# Substitutions in an antibody Fv modelled against a DUF3806 domain-containing protein

The target is a DUF3806 domain-containing protein from Actinokineospora, possibly a single domain of it.

Target sequence: MSEGEWEWVLGNLGVLGDLGVDVGDGGWLGEFYDAQLDEWGVGGENVGLDPNPTINLIGLGLGEHLVRRCGLRWVVVEDGQGAEIAVYGEVGDVLIYPTNVVAKRWVVRERGFLPGFVDDVVRRVDGIRGTAK

Starting Fv, with heavy and light chains each numbered sequentially: VH: QVQLQQPGAELVKPGASVKLSCKASGYTFTIRLLNWVKQRPGQGLEWIGNIAAQLYIRNYNEKFKRKATLTVDTSSSTAYMQLSSLTSDDSAVYYCVRLSNSPYLEDYWGQGTLVTVSA VL: DIVMTQAAPSVSVTPGESVSISCRSSKSLLNSNGKTNLYWFLQRPGQSPQLLIYRADNRFSGVPDRFSGSGSGTAFTLRISRVEAEDVGVYYCLQARVFKMTFGAGTKLELK

Backbone model:
Amino acid sequence: MSEGEWEWVLGNLGVLGDLGVDVGDGGWLGEFYDAQLDEWGVGGENVGLDPNPTINLIGLGLGEHLVRRCGLRWVVVEDGQGAEIAVYGEVGDVLIYPTNVVAKRWVVRERGFLPGFVDDVVRRVDGIRGTAK
Amino acid sequence: QVQLQQPGAELVKPGASVKLSCKASGYTFTIRLLNWVKQRPGQGLEWIGNIAAQLYIRNYNEKFKRKATLTVDTSSSTAYMQLSSLTSDDSAVYYCVRLSNSPYLEDYWGQGTLVTVSA
Amino acid sequence: DIVMTQAAPSVSVTPGESVSISCRSSKSLLNSNGKTNLYWFLQRPGQSPQLLIYRADNRFSGVPDRFSGSGSGTAFTLRISRVEAEDVGVYYCLQARVFKMTFGAGTKLELK
């Protein structure tokens, strides 16, 4: 990853830390996602505003959680359309784009998804490691 | 070097509103949280809330939700706190503060604005 | 919300001696990486608060080694050995475990 890409990741993780959002605890991150989603819902303070910086903040938090919990690592995946930050695990060739994961759920306003998503990734990675021996 | 510049004093009447400014220098302002803290004379520190401009994140201490409104003008790197319906209990020094959880990043405190609510 | 309690509003100490200042939280400040999000600040008379101790037991850059923090979970102590006149002021603990930060009420250090 380039210096600028690292600065973007670390800057957002720093903001989460400053907010007291513990990225090592998927429950806290999930509660933060739900609270922010509500701010763009009916009666919320942020209706009509661009949610993408907030989506990216939460997505980078999710990525770091997966790095710590599943042993994944930050990578940049480059194709003909550009570069995108992801988390990758060699065991099972696991590749997750955590900002896209959050964006997809945000667009359909799926509250409460984050702890279950993390659990599913953990079970998939653990299952792959158990079968790969 | 990061600096948080605040005007020294504001004299206001009961029932009025005041808008306190905090001009930041030092880049990354739009992605970093800025906190506001109240200290009445001879009293302890109270956290009012924080704001992350680019994220539209505004968090308030419940005690201050109906008293304070936090905003940011990103073009001038200036944060604002508006205090409404002023009473003598609002007479205090108000600090803008950037705190960090990193061991390698420093905290920065503005010098504070003394608000005096007087008839 | 997490309530921070500094039970002693003031302590008095003879210069050159040691003092301890206590802080308690209503909930554990331990995060999942094993770090404790508790901070100690000193406000000297007429000055803005300054950071002394971060994450319970780490001295901030430039802070003399006679300041030390200890504790975990919900009970924390700031110890000041060989107290000097420049140490006079109010000491605050702060929690940052949740997005709402809260301060203790402060403990004033006075010289006898």

All structures and binding effects described here are computed predictions, not measurements.

## 1. Heavy Y56->T

With heavy Y56->T, predicted binding is essentially unchanged, and the starting design is retained. The CDR-H2 tyrosine lies against target W40 and L49, whereas the shorter threonine reaches only L49. The Fv also repositions: heavy Q54 and L55 leave target P53, heavy L55 meets V15, heavy N59 hydrogen-bonds to Q36, and heavy Y60 touches E45. These gains may offset the lost contacts.

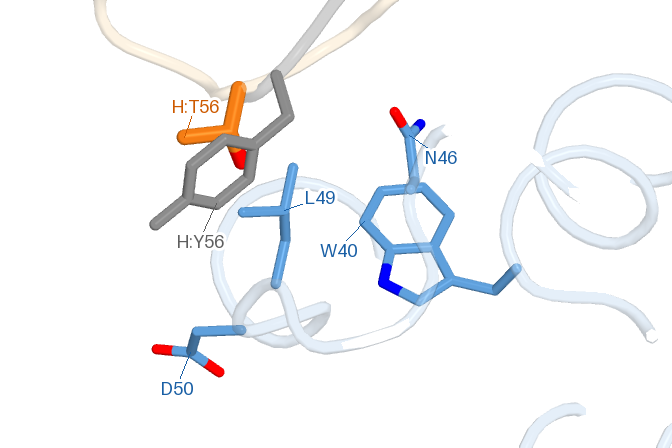
Heavy Y56->T near target W40, N46, L49 and D50, with the old side chain gray, the new one orange and target residues blue. The close-ups each come from a single predicted structure, whose polar contacts are dashed; the text counts only contacts that most of the models share.

## 2. Heavy L55->N

Heavy L55->N comes out about level in the prediction and is not kept. In CDR-H2, the leucine covers a nonpolar patch formed by target P53 and L57. The polar asparagine gives this up and hydrogen-bonds to target N12. In the altered pose, heavy Q54 loses P53, while light F99 reaches target F32 and A35. The exchange appears roughly even, although the movement makes the side chain's own contribution hard to judge.

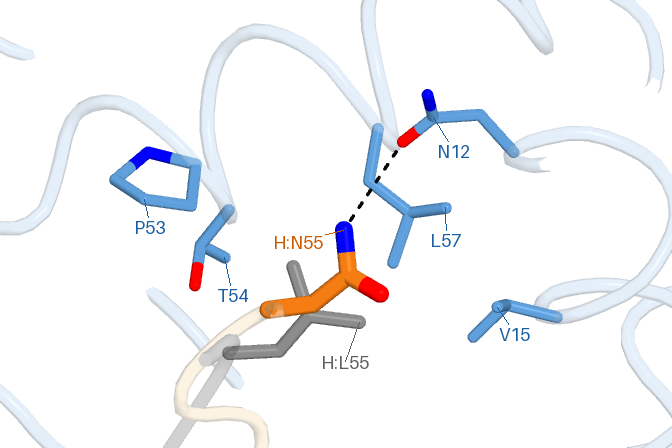
Heavy L55->N with target N12, V15, P53, T54 and L57.

## 3. Heavy L33->A + light N31->T

Heavy L33->A + light N31->T is expected to hurt binding, so the starting design stands. Before the change, heavy L33 in CDR-H1 rests on the helical target residues D18 and L19, and light N31 in CDR-L1 only grazes D22. The variant cannot be placed reliably on the target, leaving its contacts unknown. Removing most of the leucine side chain is a plausible cause, but the two effects cannot be separated.

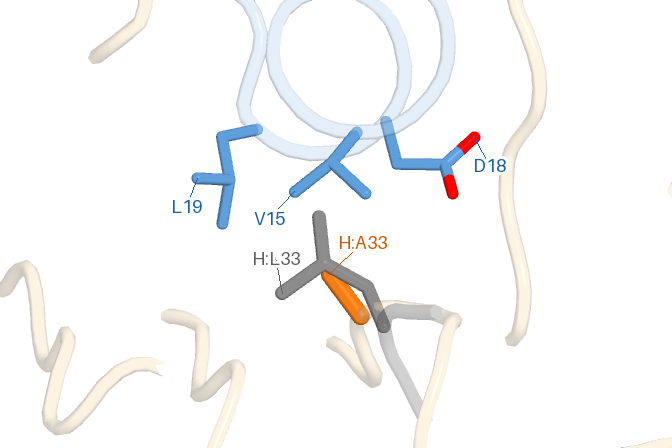
The heavy L33->A site with target V15, D18 and L19.

## 4. Heavy L55->F + heavy S102->A

Heavy L55->F + heavy S102->A is predicted to boost binding and becomes the best design so far. The phenylalanine keeps the leucine's contacts with target P53 and L57, extends to V15, and forms a backbone hydrogen bond with T54. A broad aromatic ring plausibly suits this spread of nonpolar groups. Elsewhere, light R97 lies more closely against target D22 and heavy Q54 releases P53.

Heavy position 102, in CDR-H3, has no persistent contact as either serine or alanine. The contacts therefore point toward the phenylalanine, but an indirect contribution from the alanine remains possible.

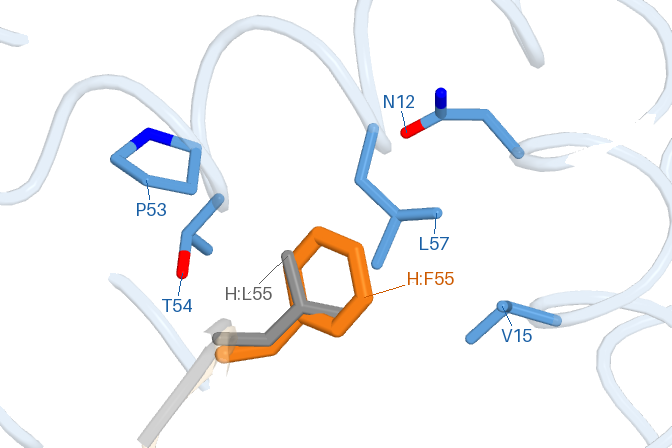
Heavy L55->F with target N12, V15, P53, T54 and L57.

## 5. Light F99->H

Predicted binding is improved by light F99->H, which is carried forward. The CDR-L3 phenylalanine contacts target L19, V21 and F32, while the smaller, more polar histidine retains only L19. In the heavy chain, R32 gains target G14 and P103 gains L10, although N101 loses a backbone hydrogen bond with D18. The local contacts do not explain the improvement; the smaller ring may let the heavy chain settle better against the target helix.

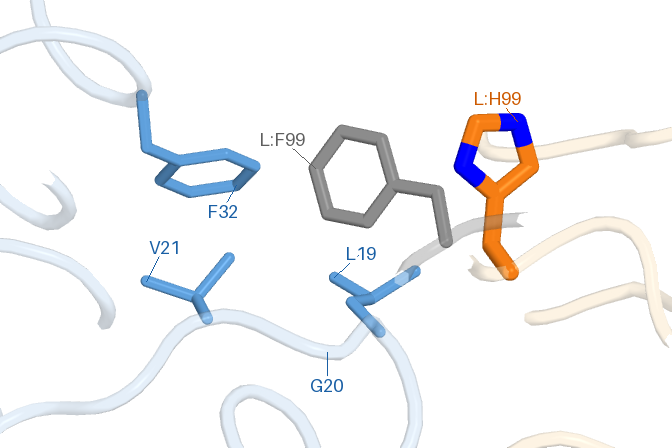
Light F99->H with target L19, G20, V21 and F32.

## 6. Heavy F55->I + heavy N59->K

Heavy F55->I + heavy N59->K comes out far behind the best design so far in the prediction and is discarded. Isoleucine contacts target P53, T54 and L57 but lacks the ring's reach to V15. Also in CDR-H2, the lysine loses the asparagine's faint contact with target L19 and finds no lasting partner. The salt bridge from heavy R32 to target D18 disappears, as does the contact of light R97 with W28. Either substitution could drive these wider losses.

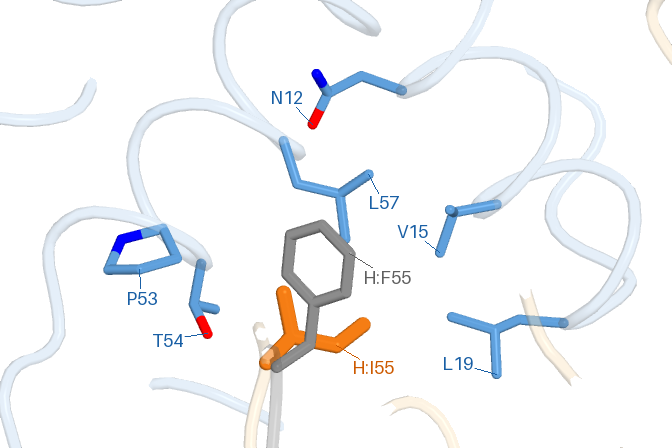
Heavy F55->I with target N12, V15, L19, P53, T54 and L57.

## 7. Light S32->Y

Light S32->Y is predicted to diminish binding sharply and is not adopted. The CDR-L1 serine only brushes target D25 in the best design so far. Tyrosine lies against both D25 and W28, but heavy P103 loses target L10. Added local contact thus brings no predicted benefit, perhaps because a bulky ring beside this acidic target loop disturbs the seating of the Fv.

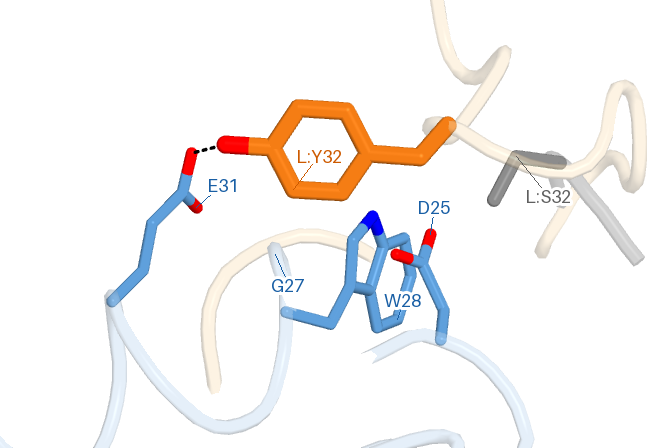
Light S32->Y with target D25, G27, W28 and E31.

## 8. Heavy L33->A + heavy F55->Y

Heavy L33->A + heavy F55->Y is inferior by the score, and neither substitution is kept. Alanine still touches target D18 and L19 and adds a backbone hydrogen bond with D18. Tyrosine preserves the ring's contacts with V15, P53 and L57 and gains a hydrogen bond to N12. Heavy R32, A52 and I57 pick up contacts with target D18, L19 and F32, respectively.

Against these gains, heavy S100 loses its hydrogen bond to D18, heavy P103 loses L10, and light H99 loses L19. Heavy L33->A also features in the setback of trial 3, which suggests that leucine's bulk matters, though neither trial isolates it.

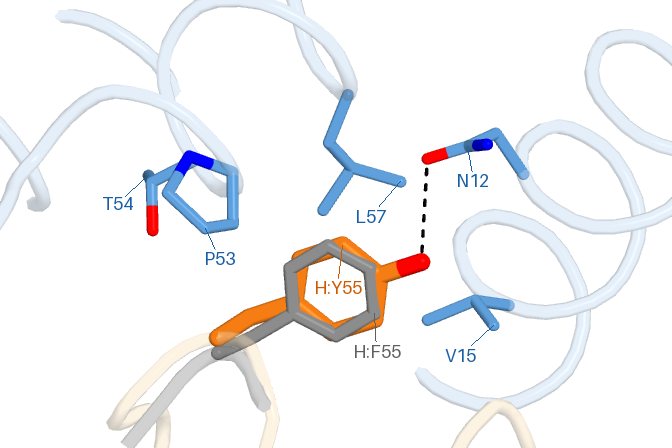
Heavy F55->Y with target N12, V15, P53, T54 and L57.

## 9. Heavy L99->Y + heavy S100->D

Predicted binding is greatly reduced by heavy L99->Y + heavy S100->D, and the pair is dropped. Both positions lie in CDR-H3. The serine hydrogen-bonds to target D18, whereas aspartate places a second negative charge beside it. Leucine and tyrosine at position 99 each make only marginal contact with D18. Heavy R32 and P103 also lose target G14 and L10, respectively. Charge repulsion is a likely cause, although the tyrosine may contribute.

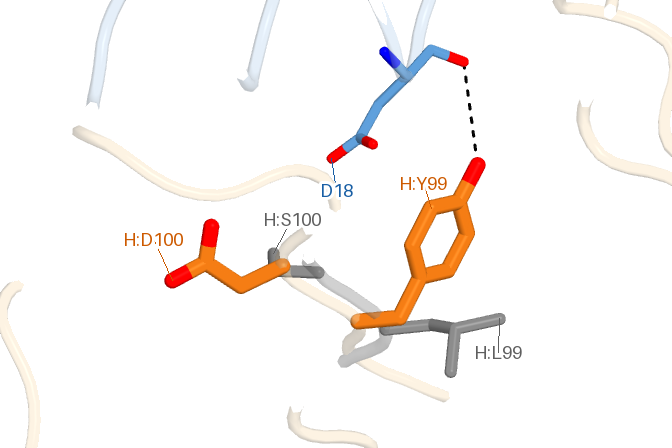
Heavy L99->Y + heavy S100->D near target D18, with the old binder superimposed on the new pose.

## 10. Heavy I31->V

Heavy I31->V comes out behind in the prediction, so isoleucine stays. This CDR-H1 residue sits against target G11, where the absence of a side chain exposes the helix backbone. Valine, one carbon smaller, loses that contact and only skims V15. The extra reach of isoleucine probably helps fill the space over the glycine.

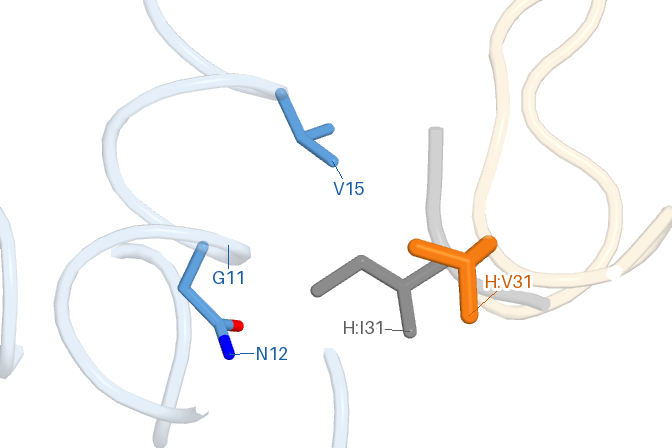
Heavy I31->V with target G11, N12 and V15.

## 11. Light S32->P

Light S32->P is expected to hurt binding severely and is set aside. A slight contact between serine and target D25 gives way to an equally slight one between proline and D22, which hardly explains so large an effect. Proline restricts the backbone and lacks both the amide hydrogen and the hydroxyl that serine can offer to acidic residues. Together with trial 7, this suggests that the site prefers a small hydrogen-bond donor.

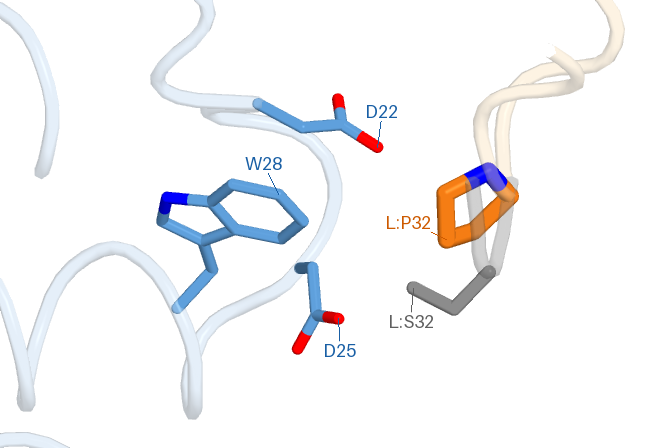
Light S32->P with target D22, D25 and W28.

## 12. Heavy Y27->I

Heavy Y27->I is superior by the score and becomes the best design so far. Neither side chain at this CDR-H1 position makes sustained contact with the target. In CDR-H2, however, heavy I57 gains target F32 and Q36, and heavy R58 forms a salt bridge with E45. Meanwhile, heavy R32 loses G14 and its salt bridge with D18. The benefit is presumably indirect, perhaps through a change in CDR-H1 that lets CDR-H2 engage more fully.

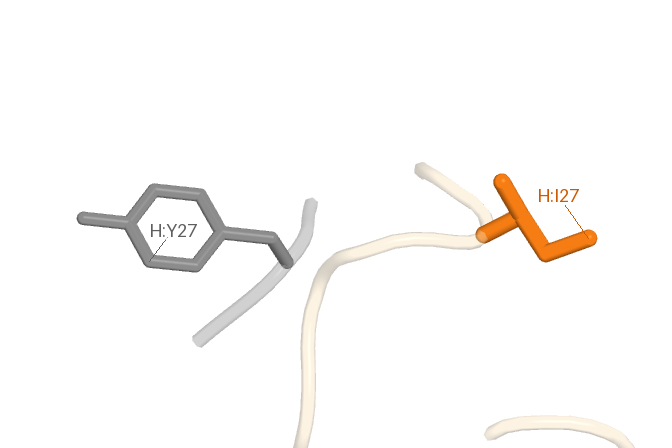
Heavy Y27->I, with the old binder superimposed on the new pose and no target residue near enough to draw.

## 13. Heavy I57->V

Heavy I57->V leaves predicted binding about the same, and isoleucine is retained. The CDR-H2 valine keeps target L19 and F32 but no longer reaches Q36. Heavy A52 gains L19, and heavy F55 gains N12. Either branched aliphatic residue appears adequate for this hydrophobic surface, with the Q36 contact dispensable or compensated.

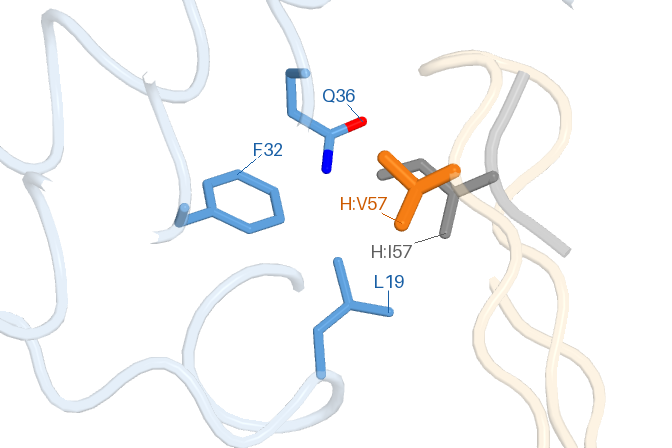
Heavy I57->V with target L19, F32 and Q36.

## 14. Heavy L99->I

Heavy L99->I is predicted to diminish binding and is not carried forward. Both isomers have only a glancing contact with target D18, but the variant loses the salt bridge between heavy R58 and target E45 and the contact of heavy P103 with G11. Branching nearer the backbone may reshape CDR-H3. As with tyrosine in trial 9, any influence from this position seems indirect.

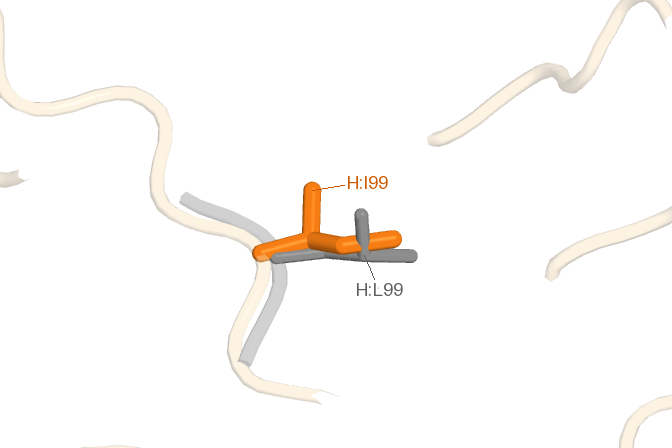
Heavy L99->I, with no target residue near enough to draw.

## Final design and target preferences

The best design overall, from trial 12, carries heavy Y27->I + heavy L55->F + heavy S102->A + light F99->H. It comes out far ahead of the starting design in the prediction, with a confidently modelled interface.

Final sequence: VH: QVQLQQPGAELVKPGASVKLSCKASGITFTIRLLNWVKQRPGQGLEWIGNIAAQFYIRNYNEKFKRKATLTVDTSSSTAYMQLSSLTSDDSAVYYCVRLSNAPYLEDYWGQGTLVTVSA VL: DIVMTQAAPSVSVTPGESVSISCRSSKSLLNSNGKTNLYWFLQRPGQSPQLLIYRADNRFSGVPDRFSGSGSGTAFTLRISRVEAEDVGVYYCLQARVHKMTFGAGTKLELK

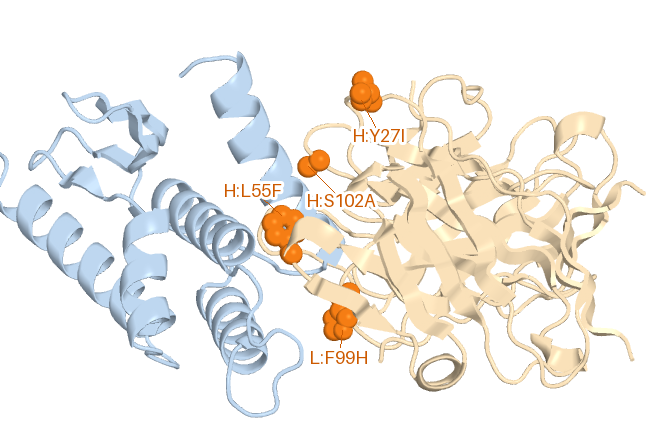
The final complex, with the target pale blue, the binder pale orange and side chains that differ from the start shown as orange spheres.

The predictions favor nonpolar coverage of the target's helices. Heavy F55 spans V15, P53 and L57, heavy L33 covers D18 and L19, and heavy P103 meets L10 and G11. Heavy position 57 accepts isoleucine or valine against L19 and F32, while position 31 prefers isoleucine. Heavy Y56 contacts W40 and L49, although threonine is tolerated in the starting design. Isoleucine at heavy 27, leucine at heavy 99 and histidine at light 99 appear to help indirectly.

The target's acidic residues are best met, in these models, by hydrogen-bond donors and positive charges: heavy S100 at D18, light S32 and R97 at D22, and heavy R58 at E45. The predictions disfavor tyrosine or proline at light 32 and, less certainly because they occur only in paired substitutions, an acidic residue beside target D18 or alanine at heavy 33.